User: The target is shikimate kinase from Eubacteriales: MKNIYLCGFMGCGKSTVGRLTAKQMSMKFLDLDEYIEKKHGCTIPEIFEQRGEQAFRALETETLRELAATSGYIIATGGGTMVSPLNAEIARQNGSIVFLDLPFDTCYERIAGDSNRPVVQSNSRAGLLEIFNYRVPLYRAHATYSVDASHSPKSISEQIKLLFG

The starting design is a 90-residue minibinder: MSKKEKLKEEIIELAKELQKYGEDAYDEVIAIAFNQLKEAKGEEAVDIFFEKYKEFGYFSLELFYEIADELEEEDLEKIKESLEELLEKQ

In silico complex, binder last:
Amino acid sequence: MKNIYLCGFMGCGKSTVGRLTAKQMSMKFLDLDEYIEKKHGCTIPEIFEQRGEQAFRALETETLRELAATSGYIIATGGGTMVSPLNAEIARQNGSIVFLDLPFDTCYERIAGDSNRPVVQSNSRAGLLEIFNYRVPLYRAHATYSVDASHSPKSISEQIKLLFG
Amino acid sequence: MSKKEKLKEEIIELAKELQKYGEDAYDEVIAIAFNQLKEAKGEEAVDIFFEKYKEFGYFSLELFYEIADELEEEDLEKIKESLEELLEKQ
């Protein structure tokens, strides 16, 4: 089974949907940021501090090239990963990109209600909307498939399974 | 070192600490900075933000620092307070 990469804005459920989809499709789950941190023995902020942000983006691309030689993974990507046309091209060489499409207000409400995340500050909403409006068209343009992420994680995972079925 | 420069260093250290909680937390850091830029500059903030963003092609500590350079002490204090509150809720 070729790799499946999940992208989308914060609050869209990349990790939750990714773990469930991997279980339902008998695939392995991988969080790209966690994988990079484990591989290099330091956190992404430490990579940024030690080598700079452009170096991190180069490591991100290099890791995607490495994963393109693998199979059987559901890969949750960071919010910036599939904004890059190069990263998207690499992922599509031997895999598919699924955009978890969720309206901004729903993303924002989920972020605000998530007990495992920072409470979204009211003074960040305008900035988050600007980031959303920039990124979402790129996710959609770069994705192989877009799925409506307003449904339950189980329903979304079943829809993804049918796409690749 | 000026009070403004000290504030900028403090908010950079808070932003670095928040990056440890993932890219989503860091996007919120950038969004807080944008909100204060909009309070200070009005509609011009959108143009300033995307001109700096286009230069980097992604959200970064450099983008955050460039936004902070556009702001005065009062706005930087509000960013600091917002980042401290955000960090407390991790």

How does it sit?

Model: Every structure and outcome here comes from computation, not from measurement. The binder's second helix carries much of the interface. Its E23, D24 and D27 form salt bridges with target R57, R117 and R135 respectively, while its small A31 nestles against target S124, G127 and L128. From helix 3, F50 rests on target E130 and Y134. This design is the first incumbent, the best so far, on which edits are made.

User: What do D27W and V46H do?

Model: Predicted affinity decreases sharply. Binder D27 lies against target M10 and pairs with target R135, whereas V46 only grazes target E130. Tryptophan adds bulk and cannot make that salt bridge, a plausible cause, but the mutant cannot be placed reliably and neither edit is isolated.

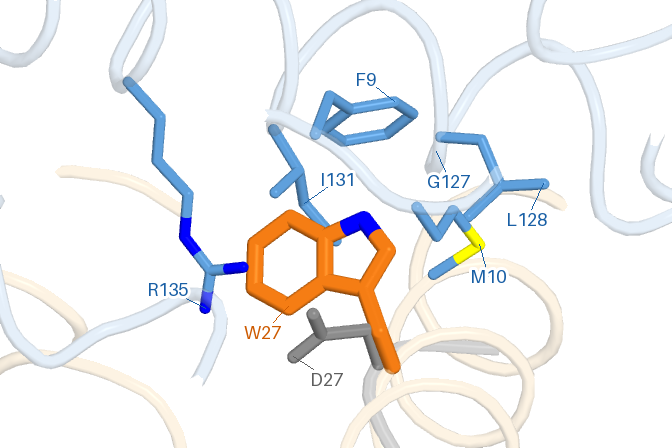
D27W laid onto the earlier pose near target M10 and R135, with the old side chain gray, the new one orange and target residues blue. In every panel, a dashed line is a polar contact in that particular model; the text counts only contacts that most of the models share.

User: And A31G with S82A?

Model: Predicted binding is reduced. Glycine removes the methyl group that meets target S124, G127 and L128, and tends to loosen helices. In helix 5, alanine removes the hydroxyl that bonds to target N123. Either could matter, and the mutant's placement is uncertain.

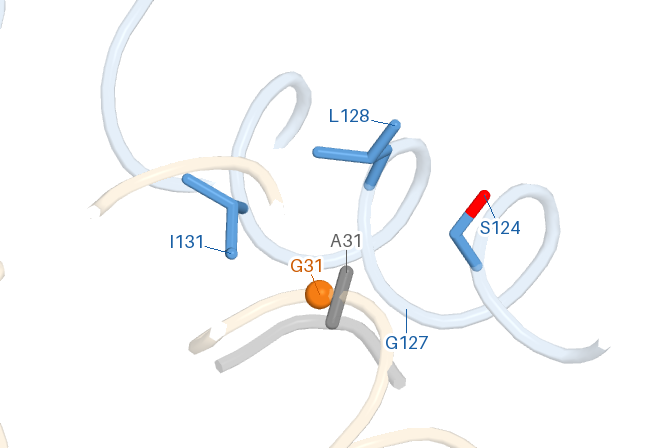
A31G beside target S124, G127 and L128.

User: What about E28F and K89S?

Model: They bring a large predicted gain, and this mutant becomes the incumbent. In helix 2, E28 touches only target V120, while F28 also reaches target M10, I111, S124 and L128. This mostly nonpolar patch probably suits an aromatic ring better than a charge. Near the binder's end, S89 trades lysine's contact with target V119 for a hydrogen bond to target R117, so the credit may be shared.

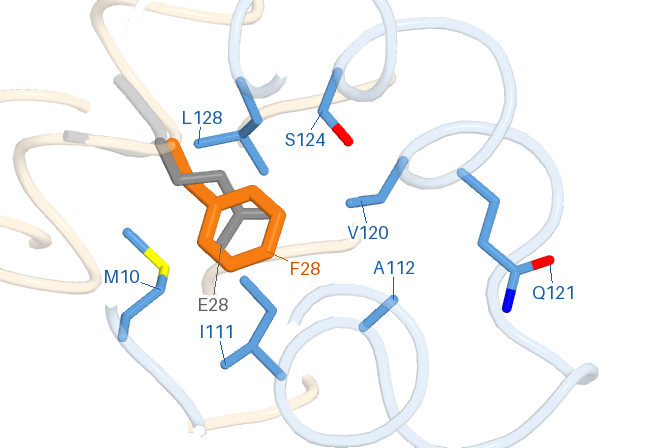
E28F among target M10, I111, V120 and L128.

User: How do A31F, F50V and L86A fare?

Model: The modelled interaction gets much weaker, and no dependable pose emerges. Phenylalanine may not fit where A31 meets target G127 and L128. The other edits shrink side chains that cover the target: F50 over target E130, I131 and Y134, and L86 over target V120.

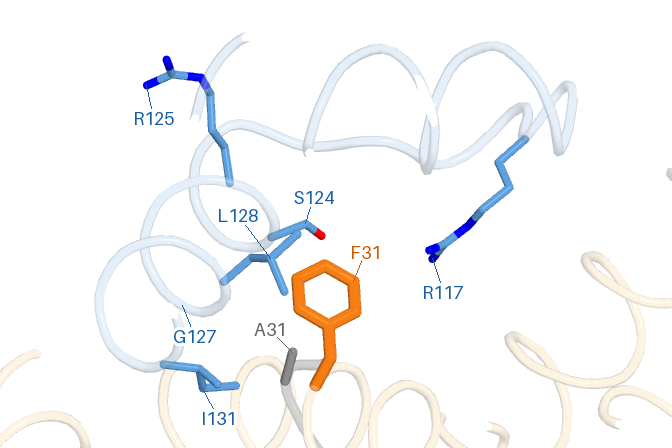
A31F near target S124, G127 and L128.

User: Suppose the edits are F34L, N35S and A68L.

Model: Predicted affinity increases, and all three pass into the incumbent. In helix 2, F34 hardly reaches target G127, while L34 settles against target I131. N35 simply rests on target N123, but the shorter S35 hydrogen-bonds to the backbone of target N123 and G127. Binder I30 also gains contact with target I131, and K38 a salt bridge with target E130, although Y53 loses its bond to target R135. Smaller side chains may let the helix seat better. Binder position 68 has no lasting contact either way.

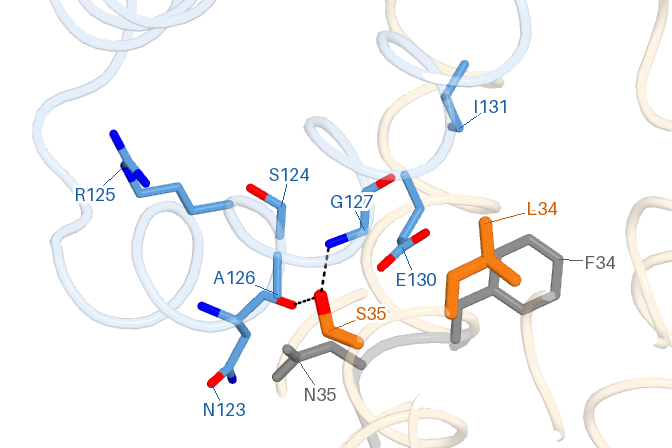
N35S and F34L with target N123, G127 and I131.

User: What happens with E23H, F28M, A31Y and F59E?

Model: The predicted effect is strongly negative. With no trustworthy pose, only the old contacts offer clues. E23 bonds to the backbone of target G79 and G80, F28 covers the nonpolar patch, and the loop residue F59 leans on target I131. All are altered, while tyrosine probably crowds the space alanine occupied.

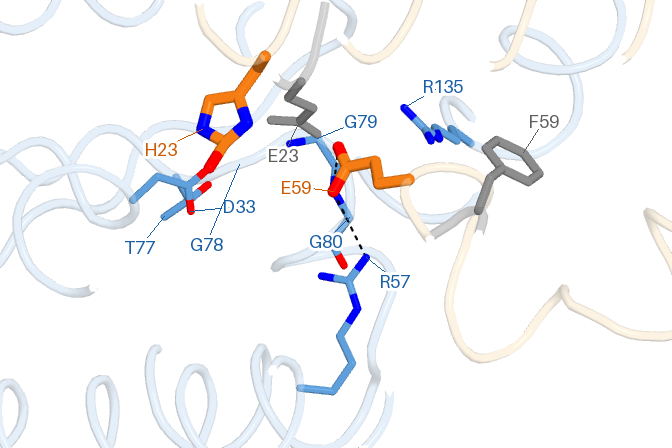
E23H and F59E with target D33, G79, G80 and R135.

User: And F28Q with L34S?

Model: That is a large predicted loss. Q28 only skims target M10, I111 and L128, and S34 gives up leucine's contact with target I131. Both edits replace hydrophobic side chains with polar ones, suggesting that helix 2 depends on nonpolar packing here.

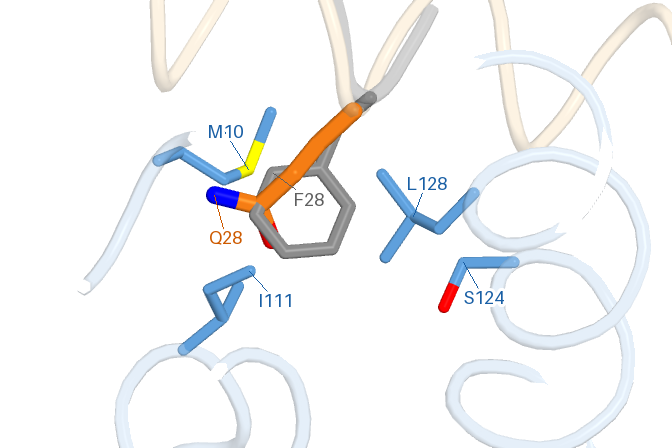
F28Q facing target M10, I111 and L128.

User: What of Y26M and F59L?

Model: Predicted binding is essentially unchanged, so the incumbent stays. Binder position 26 makes no persistent contact with either side chain. L59 keeps phenylalanine's contact with target I131, so a ring seems dispensable there.

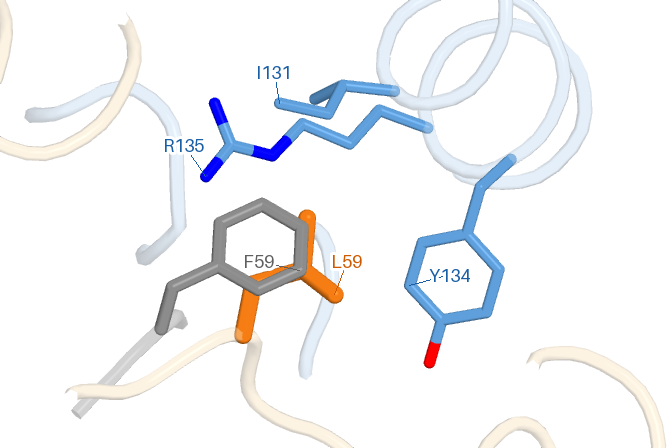
F59L near target I131, Y134 and R135.

User: How about E23Q and D24S?

Model: Predicted affinity stays about level, and neither edit is kept. E23 bonds to the backbone of target G79 and G80 but sits near the like charge of target D33. Neutral Q23 bonds to that aspartate instead, perhaps an even trade. S24 retains only a faint contact with target M10.

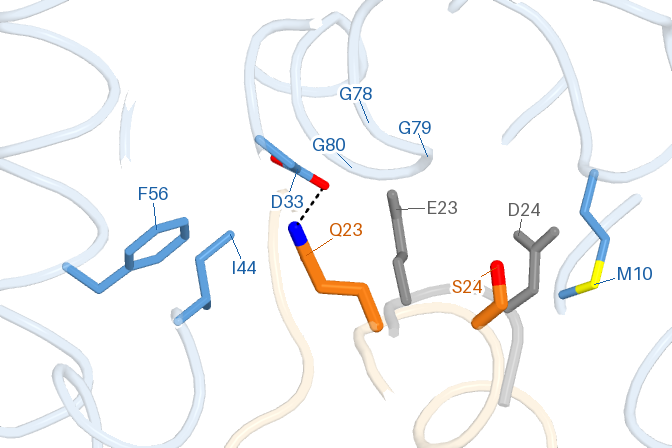
E23Q and D24S with target M10, D33, G79 and G80.

User: What comes of I11N, Q36V, Y65E and E84K?

Model: Predicted binding is improved, making this mutant the incumbent. The edits lie in helices 1, 2, 4 and 5, and none of these positions steadily touches the target before or after. The contacts do not explain the result.

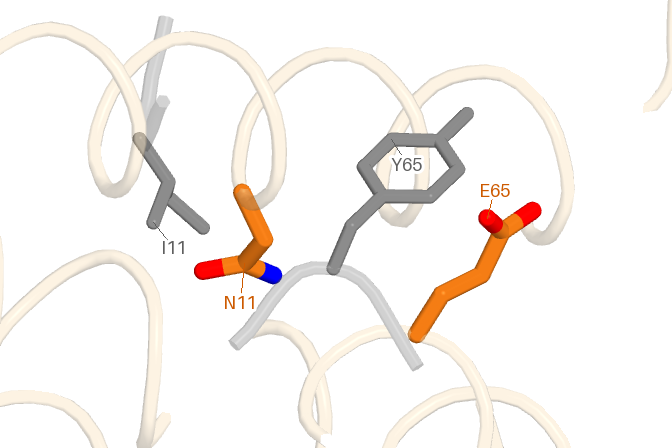
I11N and Y65E, with no target residue close enough to draw.

User: And K20V, I32R, K54H and F59L?

Model: Predicted affinity decreases greatly. In helix 1, V20 loses lysine's salt bridge with target E49 and most of its contact with target P45. R32 meets target N123 where isoleucine met target S124, and L59 only brushes target I131. H54 gains hydrogen bonds with target Y134, apparently too little to compensate. Since F59L was tolerated earlier, the edits at 20 and 32 are likelier culprits.

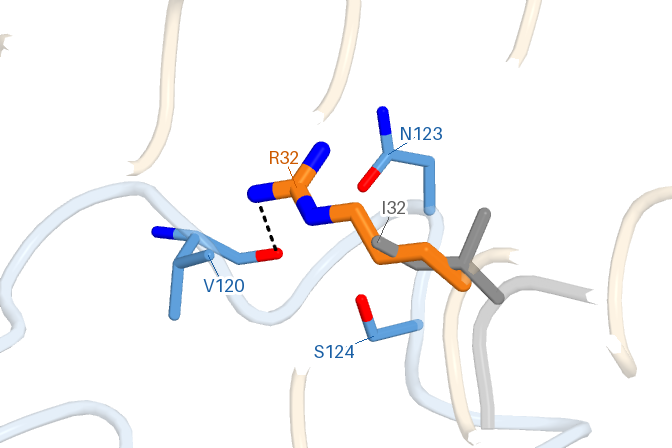
I32R beside target V120, N123 and S124.

User: What do E23K, D27W, I30F and A31V give?

Model: A large predicted loss, with the binder's position unresolved. The edits remove the acids that pair with target R57 and R135, and lysine could repel the former. They also add bulk where I30 meets target I131 and A31 meets target G127 and L128, which might lift helix 2 away.

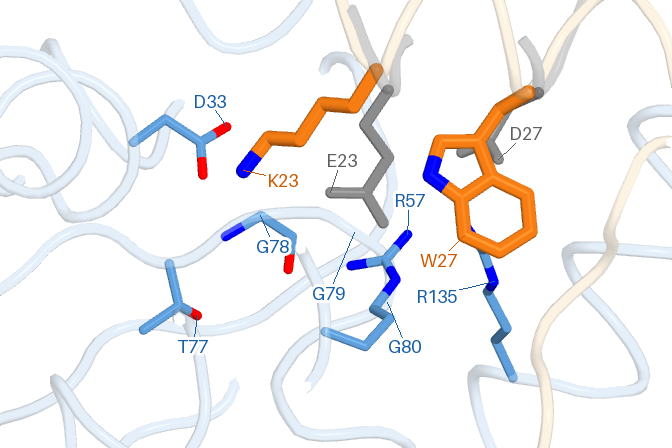
E23K and D27W laid onto the earlier pose near target D33, R57 and R135.

User: Consider Q19W, D27M, K54Y and F59M.

Model: The modelled interaction gets weaker. M27 touches target M10 and L128 but forfeits the salt bridge with target R135, and M59 lets go of target I131. W19 exchanges a hydrogen bond with target E53 for one to the backbone of target P45, and Y54 gains a backbone hydrogen bond with target Y134. These additions seem not to offset the losses, which include binder Y53's contact with target Y134.

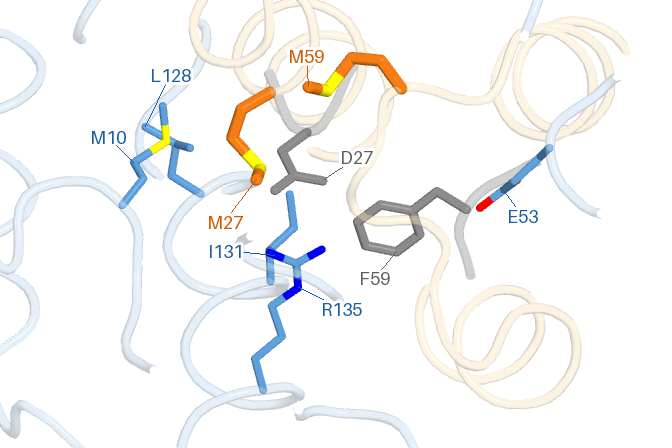
D27M and F59M with target M10, L128, I131 and R135.

User: What about K20Y and K54F?

Model: Predicted binding is reduced. Y20 still lies against target P45, but a hydrogen bond replaces the salt bridge with target E49. F54 meets target Y134 more fully than lysine does. As with K20V, losing the charge pair may be the cost, though both mutants also replace binder K54.

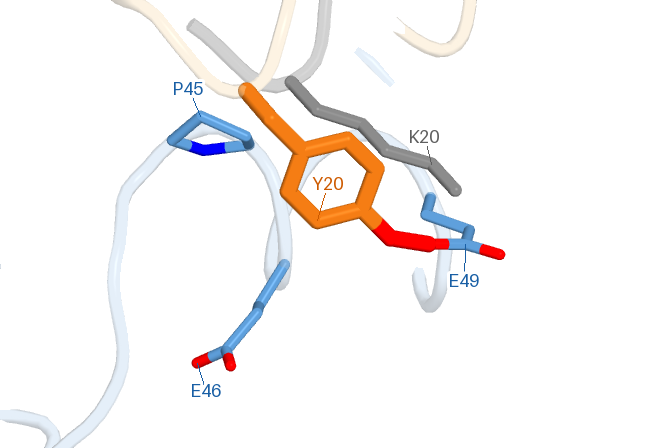
K20Y next to target P45 and E49.

User: And Y21L, F50R and K54E?

Model: Their predicted effect is heavily negative. R50 forms a salt bridge with target E130 but abandons the ring's packing against target I131 and Y134. Binder positions 21 and 54 have marginal contact at most, so the lost aromatic surface is the likeliest explanation.

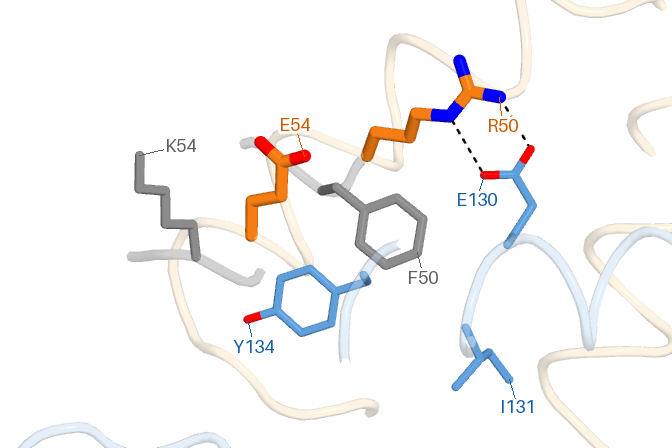
F50R and K54E with target E130, I131 and Y134.

User: How do A31H and F59T turn out?

Model: Predicted affinity decreases steeply, and the mutant has no reliable placement. Histidine is probably too large for alanine's spot against target G127 and L128, while threonine offers target I131 less nonpolar surface than phenylalanine.

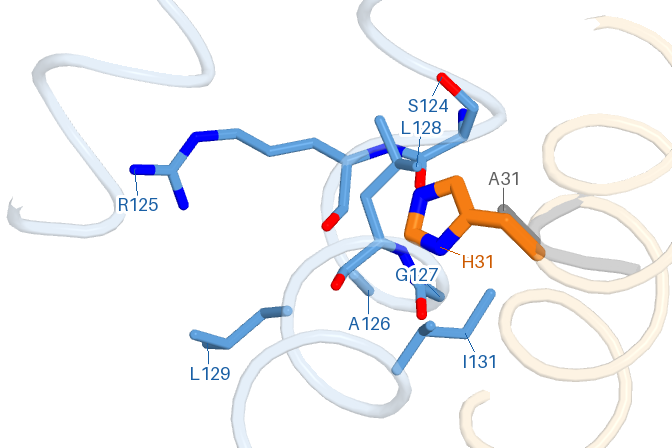
A31H laid onto the earlier pose near target S124, G127 and L128.

User: What follows from I30K, S35N and F59L?

Model: Predicted binding is greatly reduced. I30 rests on target I131, whereas K30 brings a positive charge near target R135, probably causing repulsion. N35 bonds to the backbone of target A126 in place of serine's bonds to target N123 and G127, and L59 loses contact with target I131. Their shares cannot be separated.

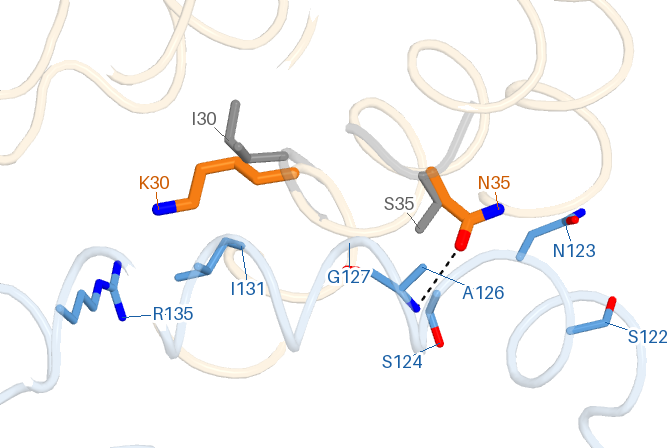
S35N and I30K with target N123, A126, I131 and R135.

User: Which design is best overall?

Model: The incumbent carrying E28F, K89S, F34L, N35S, A68L, I11N, Q36V, Y65E and E84K, with a confidently modelled interface and a large predicted gain over the start.

Its sequence is: MSKKEKLKEENIELAKELQKYGEDAYDFVIAIALSVLKEAKGEEAVDIFFEKYKEFGYFSLELFEEILDELEEEDLEKIKESLKELLESQ

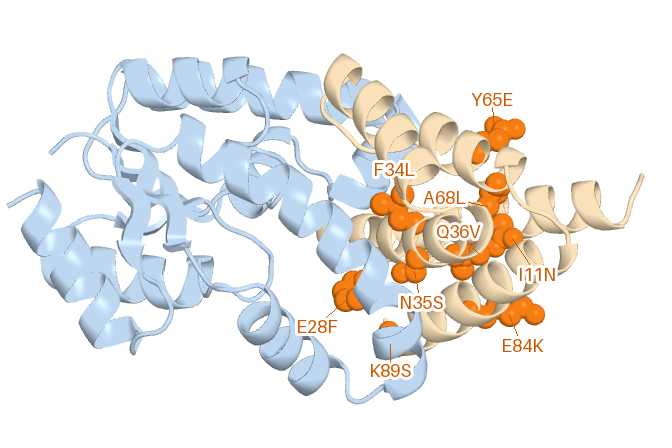
The final complex, with the target pale blue, the binder pale orange and side chains that differ from the start as orange spheres.

User: What does this target want from a binder?

Model: The predictions favor a hydrophobic center: F28 against target M10, I111 and L128, I30 and a nonpolar residue at 59 against target I131, and F50 across target I131 and Y134. They favor compact residues where helix 2 approaches target G127, namely A31 for fit and S35 for bonds to the backbone. Around these, they favor K20 paired with target E49 and D27 with target R135, while binder positions 23 and 24 tolerate neutral polar replacements together.

Because the edits come in groups, these preferences are inferences. They argue against polar residues at binder positions 28, 30 and 50, against removing the charges at 20 and 27, and against either enlarging or shrinking A31.